# Mutating a nanobody against a BrnT family toxin

Our target is a BrnT family toxin from Cyanophyceae: MARSRFYLDRLKSTSNVHFPIEMKYQWDNNKATGNLRKHGIDFADAVSIFKDDLAITIFDERFEEERYVTIGIDALGRVLVVVYTVRGDEIRLISARKATRKEQQQYQEG

Our starting nanobody, numbered straight along the chain, is: DVQLQASGGGSVQAGGSLRLSCVASQNIFSRYVSGWYRQVPGSQRERVALIDSQGTSYAGSVEGRFTISRDNAKNSIYLQMNNLKPEDSAVYYCRALGRQNYWGQGTQVTVSS

Structure prediction before any mutation:
Amino acid sequence: MARSRFYLDRLKSTSNVHFPIEMKYQWDNNKATGNLRKHGIDFADAVSIFKDDLAITIFDERFEEERYVTIGIDALGRVLVVVYTVRGDEIRLISARKATRKEQQQYQEG
Amino acid sequence: DVQLQASGGGSVQAGGSLRLSCVASQNIFSRYVSGWYRQVPGSQRERVALIDSQGTSYAGSVEGRFTISRDNAKNSIYLQMNNLKPEDSAVYYCRALGRQNYWGQGTQVTVSS
Repeated sequence: MARSRFYLDRLKSTSNVHFPIEMKYQWDNNKATGNLRKHGIDFADAVSIFKDDLAITIFDERFEEERYVTIGIDALGRVLVVVYTVRGDEIRLISARKATRKEQQQYQEG
Repeated sequence: DVQLQASGGGSVQAGGSLRLSCVASQNIFSRYVSGWYRQVPGSQRERVALIDSQGTSYAGSVEGRFTISRDNAKNSIYLQMNNLKPEDSAVYYCRALGRQNYWGQGTQVTVSS
């Protein structure tokens, strides 16, 4: 599969046009296995929260790398809390778990 | 499909002020991590200020001088830049991260000595 950059020269010259970039999901397989064992959440299923228009994203400034927390509903109807990093159009999952009751209320209230 | 439109850049003398605006075509700023980045030619974009549902965060070089704010009714975020320095000269970009990663077009800020 050719991995060409979708940063086109035409986009550099056309200031009012912005094309959506397909997001790429990645993770460490050992972390995914551990997460499934600890939390019962498969990372491959958890990425469905990024299709949730009502998901809430929060910046976690406690880390030197940019970490984000997204609270959203997955394809199975579960409210999840997913921790990840972002580099360009790549999302690297760190952990995924079910939201607590307090976090579910936060999600419902917006 | 969401578009971000940044505006408010310009030229100003050192010590002056500018206010940047970023308008989204849909209501996303209430749920997204949003903010401002800046870039000088030859360097990577650097984070300036962020706002999310929990609060705000600033780069150390701008803390106390810049203020980020949000108006959800207008689908907008703002960057009030006070006591500007020549080192603040850059192209400023707004960004919103949630289910998608959106970038606005840059707006040039030029601060003269």

Every structure and every effect on binding I describe is a computed prediction, presumably reasonable but never measured.

## Asparagine 101 to arginine

Against the target, the asparagine 101 to arginine form is predicted to perform far worse than the starting design, which remains the current lead. The binder's Asn101, in CDR3, hydrogen bonds to the backbone of target Gly88. With arginine, no reliable arrangement of the complex emerges, so I can only suggest that the longer, charged side chain fits poorly.

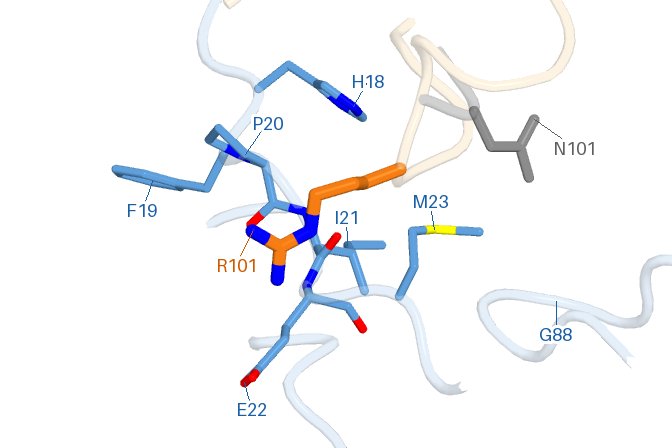
Asparagine 101 (gray) to arginine (orange), laid onto the earlier pose, with target residues including Met23 and Gly88 in blue. Only one of the repeated predictions is pictured each time, with dashes for its possible hydrogen bonds; the text goes by what most predictions agree on, which may be fewer bonds.

## Arginine 31 to glycine

If we mutate arginine 31 to glycine, affinity is expected to decrease. In CDR1, Arg31 rests against target Leu54 and Ile56, hydrogen bonds to the Leu54 backbone, and pairs its own backbone with that of target Thr57. Glycine keeps only that pairing. Binder Tyr37 gains a hydrogen bond to target Tyr68, apparently too little to replace the missing side chain.

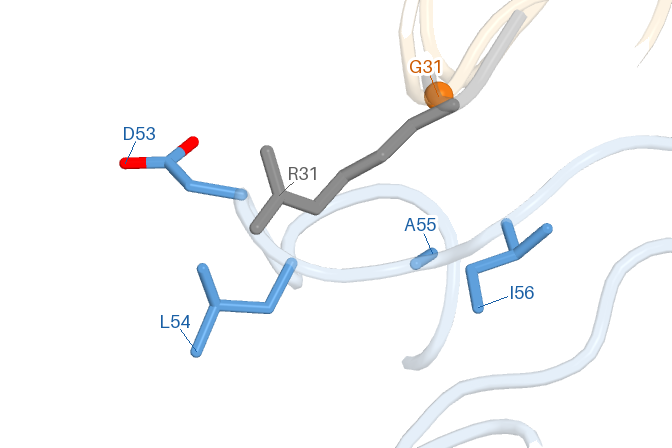
Arginine 31 to glycine, beside target Asp53 through Ile56.

## Arginine 99 to tyrosine

Arginine 99 to tyrosine, applied to this nanobody, yields a looser predicted binder. Arg99, in CDR3, lies against target Phe50, Lys51 and Asp53, forming a salt bridge with the last. Tyrosine touches the same residues and adds target Asp52, but has no charge for the bridge. Nearby, binder Arg31 shifts its hydrogen bond from the backbone of target Leu54 to that of Asp53.

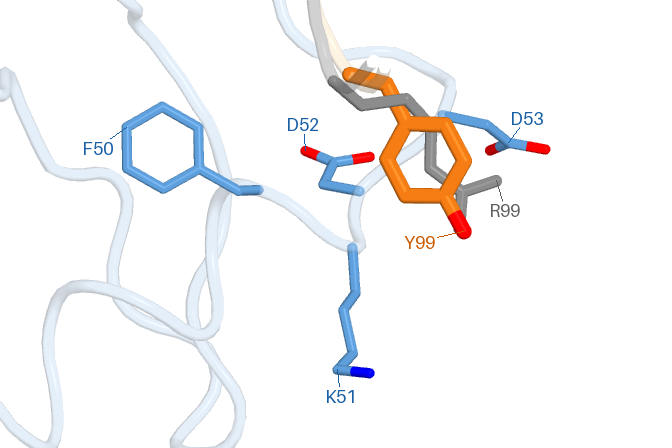
Arginine 99 to tyrosine, with target Phe50 through Asp53.

## Leucine 97 to isoleucine

If I had to sum up the prediction for leucine 97 to isoleucine in a word, it'd be better. This design becomes the current lead. In CDR3, leucine touches target Tyr68 and Val86, while isoleucine, which branches closer to the backbone, touches only Tyr68. Binder Arg95 loses its hydrogen bond to that tyrosine, and framework Tyr37 now leans on target Glu66 and hydrogen bonds to it. The benefit may come from this rearrangement.

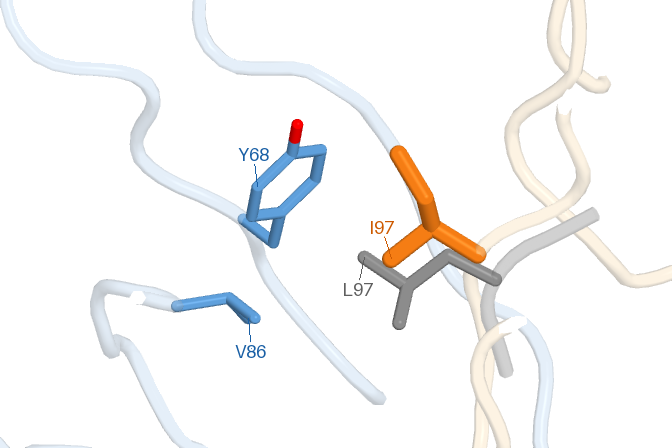
Leucine 97 to isoleucine, near target Tyr68 and Val86.

## Leucine 50 to phenylalanine

For leucine 50 to phenylalanine, modelled binding is steady. Leu50, in CDR2, sits against target Phe59, and the aromatic replacement also reaches target Tyr68. This hydrophobic patch seems to have room for a ring without rewarding it, and the current lead keeps leucine.

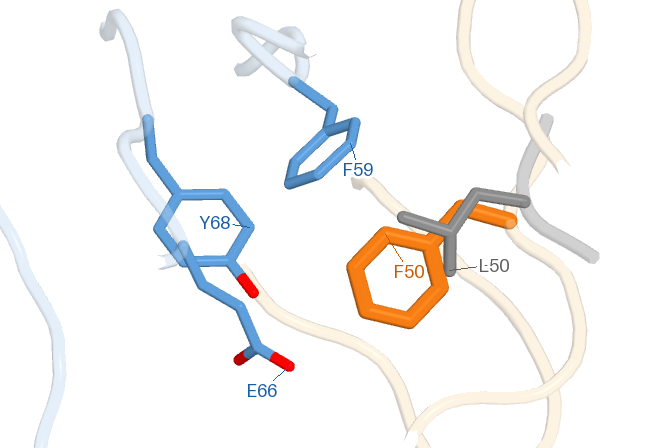
Leucine 50 to phenylalanine, with target Phe59, Glu66 and Tyr68.

## Serine 57 to asparagine

The serine 57 to asparagine form is predicted to perform better against the target than the current lead, and takes its place. In CDR2, serine touches target Phe59 and hydrogen bonds to target Glu61. Asparagine rests against both without that bond, while binder Tyr37 loses its packing against target Glu66. The larger amide may fit this surface more closely, but the contacts offer no clear explanation.

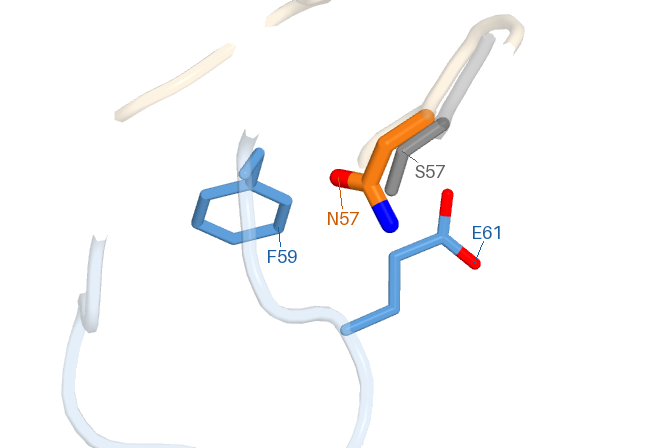
Serine 57 to asparagine, beside target Phe59 and Glu61.

## Asparagine 101 to aspartate

If we change asparagine 101 to aspartate, affinity is expected to stay put. Aspartate keeps the contact that Asn101 now has with target Met23, but its side chain cannot donate a hydrogen bond, and the link to target Gly88 goes. Perhaps in compensation, binder Arg95 bonds to target Tyr68 and binder Ile97 reaches target Val86. We continue with asparagine.

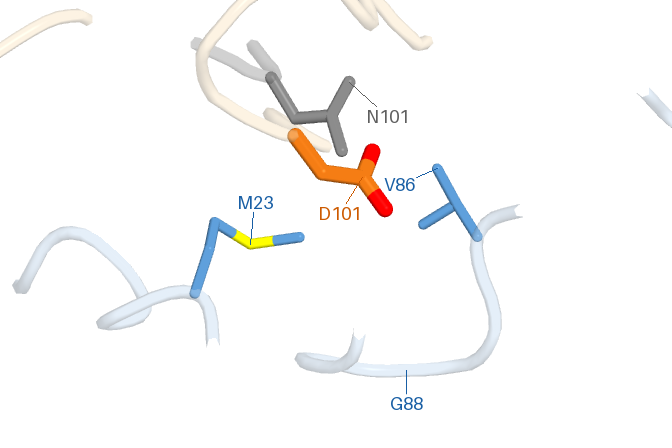
Asparagine 101 to aspartate, with target Met23, Val86 and Gly88.

## Arginine 95 to methionine

Arginine 95 to methionine, applied to the current lead, yields a binder computed to be looser. At this stage Arg95, in CDR3, forms a salt bridge with target Glu66. Methionine is long but neutral, and finds no lasting contact with the target. That suggests the charged tip is what makes arginine useful here.

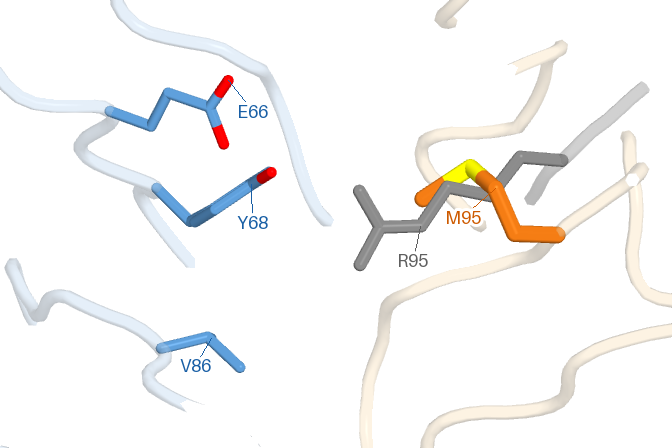
Arginine 95 to methionine, near target Glu66, Tyr68 and Val86.

## Arginine 31 to tryptophan

If I had to sum up arginine 31 to tryptophan, the prediction would be much worse. Both residues touch target Leu54 and keep the backbone pairing with target Thr57, and binder Arg47 even gains contact with target Phe59. These contacts don't explain the drop, though a rigid ring may suit this spot less than a flexible, charged chain.

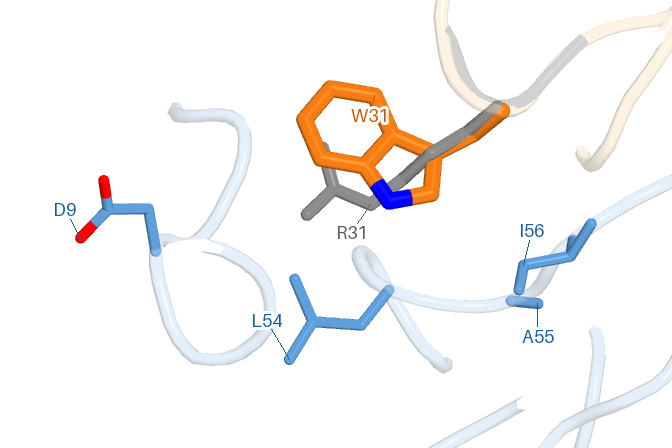
Arginine 31 to tryptophan, the old binder laid onto the new pose, with target Asp9 and Leu54 through Ile56.

## Aspartate 52 to tryptophan

For aspartate 52 to tryptophan, predicted binding is about level. Asp52, in CDR2, touches target Ile58 and hydrogen bonds to the backbone of target Phe59. Tryptophan gives up the bond and spreads over target Ile58, Phe59 and Glu61. Binder Gln54 loses touch with Ile58, while binder Tyr37 settles against target Glu66. Broader packing may offset the losses, and aspartate stays.

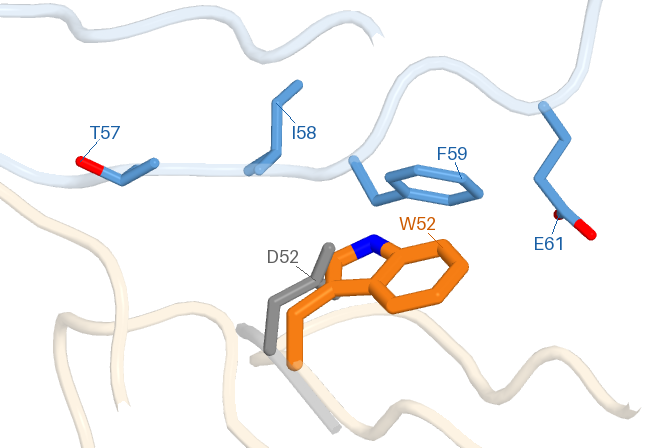
Aspartate 52 to tryptophan, with target Thr57, Ile58, Phe59 and Glu61.

## Arginine 99 to threonine

Against the target, the arginine 99 to threonine form is predicted to outperform the current lead, so we carry it forward. Threonine keeps arginine's contact with target Phe50 but leaves target Asp53 altogether, and binder Tyr37 regains its packing against target Glu66. So the salt bridge to Asp53 is dispensable, and losing it cannot alone explain the tyrosine result. A compact side chain may simply fit better here.

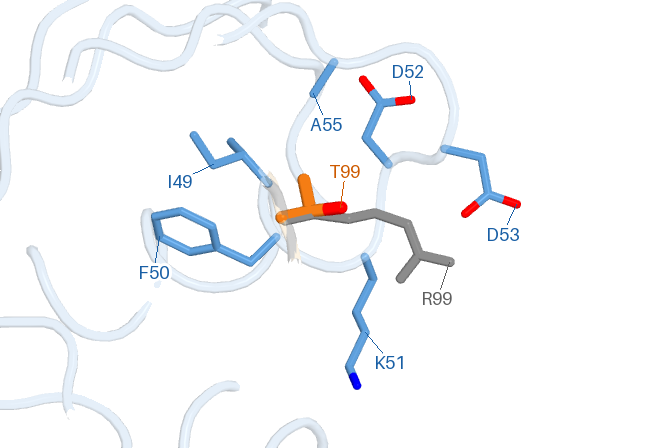
Arginine 99 to threonine, with target Ile49 through Asp53 and Ala55.

## Glutamine 54 to leucine

In the event of a glutamine 54 to leucine mutation, predicted affinity hardly moves. Either side chain at this CDR2 position lies against target Ile58. Making that contact more hydrophobic brings no apparent advantage, and the current lead keeps glutamine.

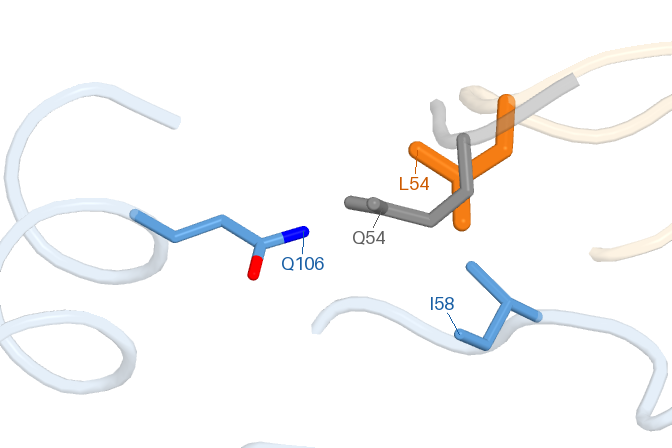
Glutamine 54 to leucine, near target Ile58 and Gln106.

## Glycine 98 to methionine

Glycine 98 to methionine yields what is predicted to be a far looser binder. Gly98, in CDR3, only grazes target Phe50, Thr57 and Tyr84. With methionine, the nanobody cannot be placed on the target with any certainty, so we have no new contacts to read. The loop may need glycine's small size or its backbone freedom.

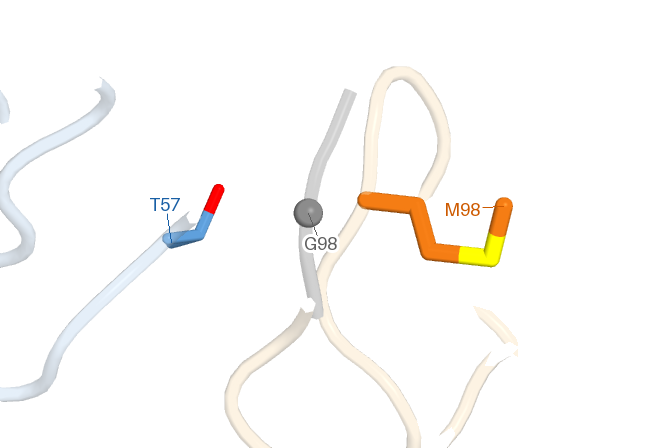
Glycine 98 to methionine, laid onto the earlier pose beside target Thr57.

## Glycine 98 to arginine

Summing up the prediction for glycine 98 to arginine, I'd say far worse. Where glycine merely brushes the target, arginine hydrogen bonds to the backbones of target Asp52 and Ala55 and lies along Asp53, Ala55 and Thr57. Its own backbone bonds to target Tyr84, and binder Arg95 and Ile97 pick up target Tyr68 and Val86, respectively. More contacts need not make a better design, perhaps because forming them strains the loop.

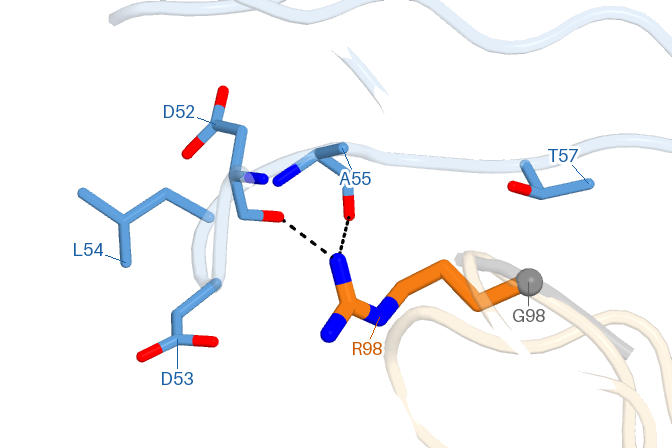
Glycine 98 to arginine, with target Asp52 through Ala55 and Thr57.

## Aspartate 52 to methionine

For aspartate 52 to methionine, computed binding is much lower. Methionine touches target Ile58 and Phe59 but loses aspartate's hydrogen bond to the Phe59 backbone, and binder Gln54 comes off Ile58. Fresh contacts from binder Arg95 to target Tyr68 and binder Ile97 to target Val86 don't rescue it. Tryptophan tolerates the same losses, so its broad ring may compensate where a slender chain cannot.

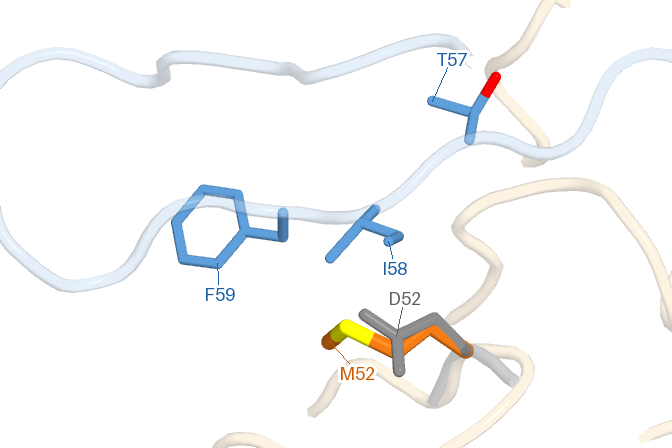
Aspartate 52 to methionine, the old binder laid onto the new pose, with target Thr57 through Phe59.

## Isoleucine 97 to leucine

The isoleucine 97 to leucine form is predicted to perform on a par with the current lead. Going back to leucine keeps contact with target Tyr68, recovers target Val86, and restores the hydrogen bond from binder Arg95 to Tyr68. Isoleucine stays, but its earlier advantage doesn't show here, possibly because binder positions 57 and 99 have since changed.

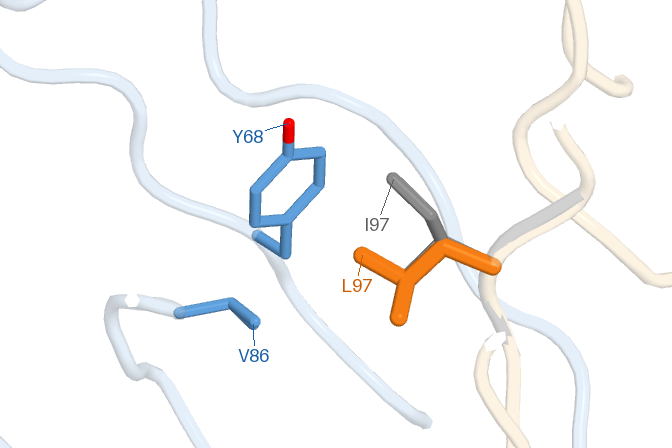
Isoleucine 97 to leucine, the old binder laid onto the new pose, near target Tyr68 and Val86.

## Glycine 98 to alanine

If we mutate glycine 98 to alanine, affinity is expected to fall sharply. Alanine turns glycine's glancing contacts into packing against target Thr57 and a backbone hydrogen bond to target Tyr84, while binder Ile97 reaches target Val86. Those gains don't account for a loss. Since even a methyl group is costly, I suspect a tight space or a backbone shape that favors glycine.

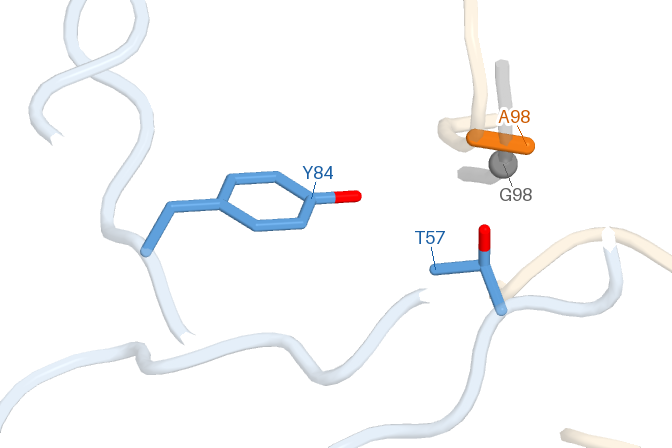
Glycine 98 to alanine, with target Thr57 and Tyr84.

## Valine 33 to tyrosine

Valine 33 to tyrosine, applied to the current lead, yields a much weaker predicted binder. Val33, in CDR1, nestles among target Thr57, Ile58, Phe59 and Tyr68. The tyrosine design gives no trustworthy bound structure. A plausible reading is that the ring overfills a site suited to a small hydrophobic side chain.

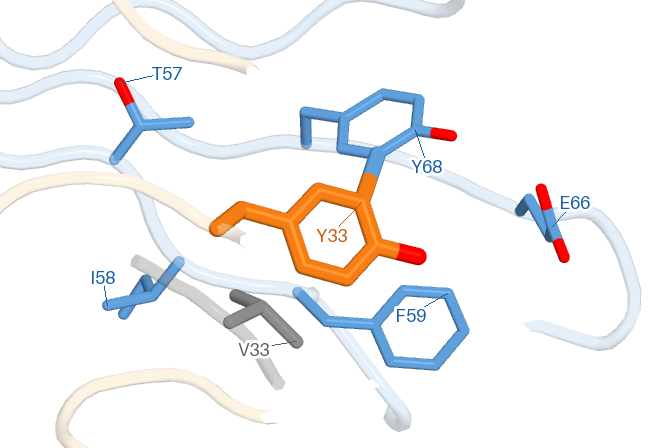
Valine 33 to tyrosine, laid onto the earlier pose, with target Thr57 through Phe59, Glu66 and Tyr68.

## Arginine 31 to proline

My summary of the prediction for arginine 31 to proline is much worse. The backbone pairing with target Thr57 survives, but both the packing against target Leu54 and the hydrogen bond to its backbone disappear. Glycine loses these too at a smaller cost, so proline's ring may also constrain CDR1 unfavorably.

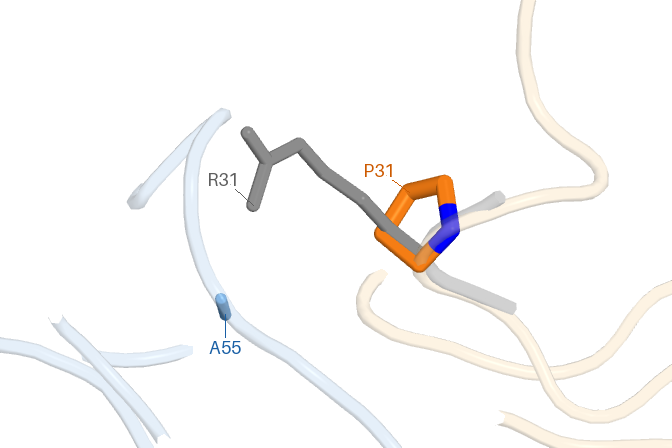
Arginine 31 to proline, the old binder laid onto the new pose, beside target Ala55.

## What this target wants from a binder

The best design overall combines leucine 97 to isoleucine, serine 57 to asparagine and arginine 99 to threonine. It is predicted to bind far better than the starting design, with a confidently modelled interface.

Its sequence is: DVQLQASGGGSVQAGGSLRLSCVASQNIFSRYVSGWYRQVPGSQRERVALIDSQGTNYAGSVEGRFTISRDNAKNSIYLQMNNLKPEDSAVYYCRAIGTQNYWGQGTQVTVSS

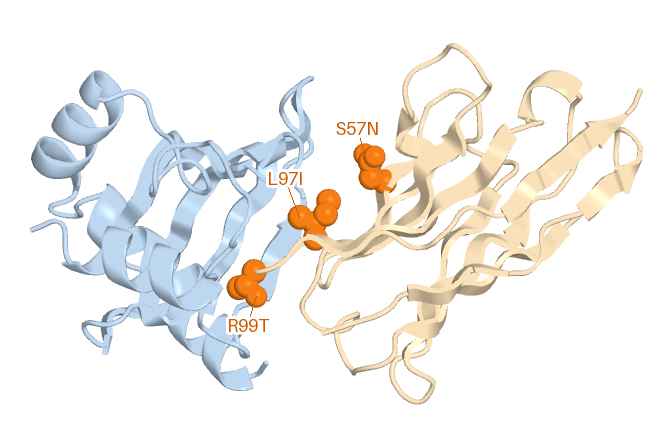
The final complex, with the target pale blue, the binder pale orange and the side chains that differ from the start as orange spheres.

The predictions favor a binder that covers the target's strand from Thr57 to Phe59, along with neighboring Tyr68. Binder Arg31 pairs with that strand and holds target Leu54, while small, hydrophobic Val33 sits at the center of the patch. Around it, binder position 50 accepts leucine or phenylalanine, and position 97 isoleucine or leucine. Aspartate at binder position 52 bonds to the strand's backbone, although tryptophan does about as well. Asparagine is preferred to serine at 57, and 54 takes glutamine or leucine.

They also favor positive charge facing target Glu66, which forms salt bridges with binder Arg47 and Arg95 and a hydrogen bond with binder Tyr37, though of these only Arg95 is tested by mutation. Further along CDR3, they favor glycine at 98, compact threonine at 99 against target Phe50, and a short polar residue at 101.

What they disfavor in the binder is every tested replacement of Arg31 or Gly98, tyrosine at 33 or 99, methionine at 52 or 95, and arginine at 101, even when the mutation adds contacts.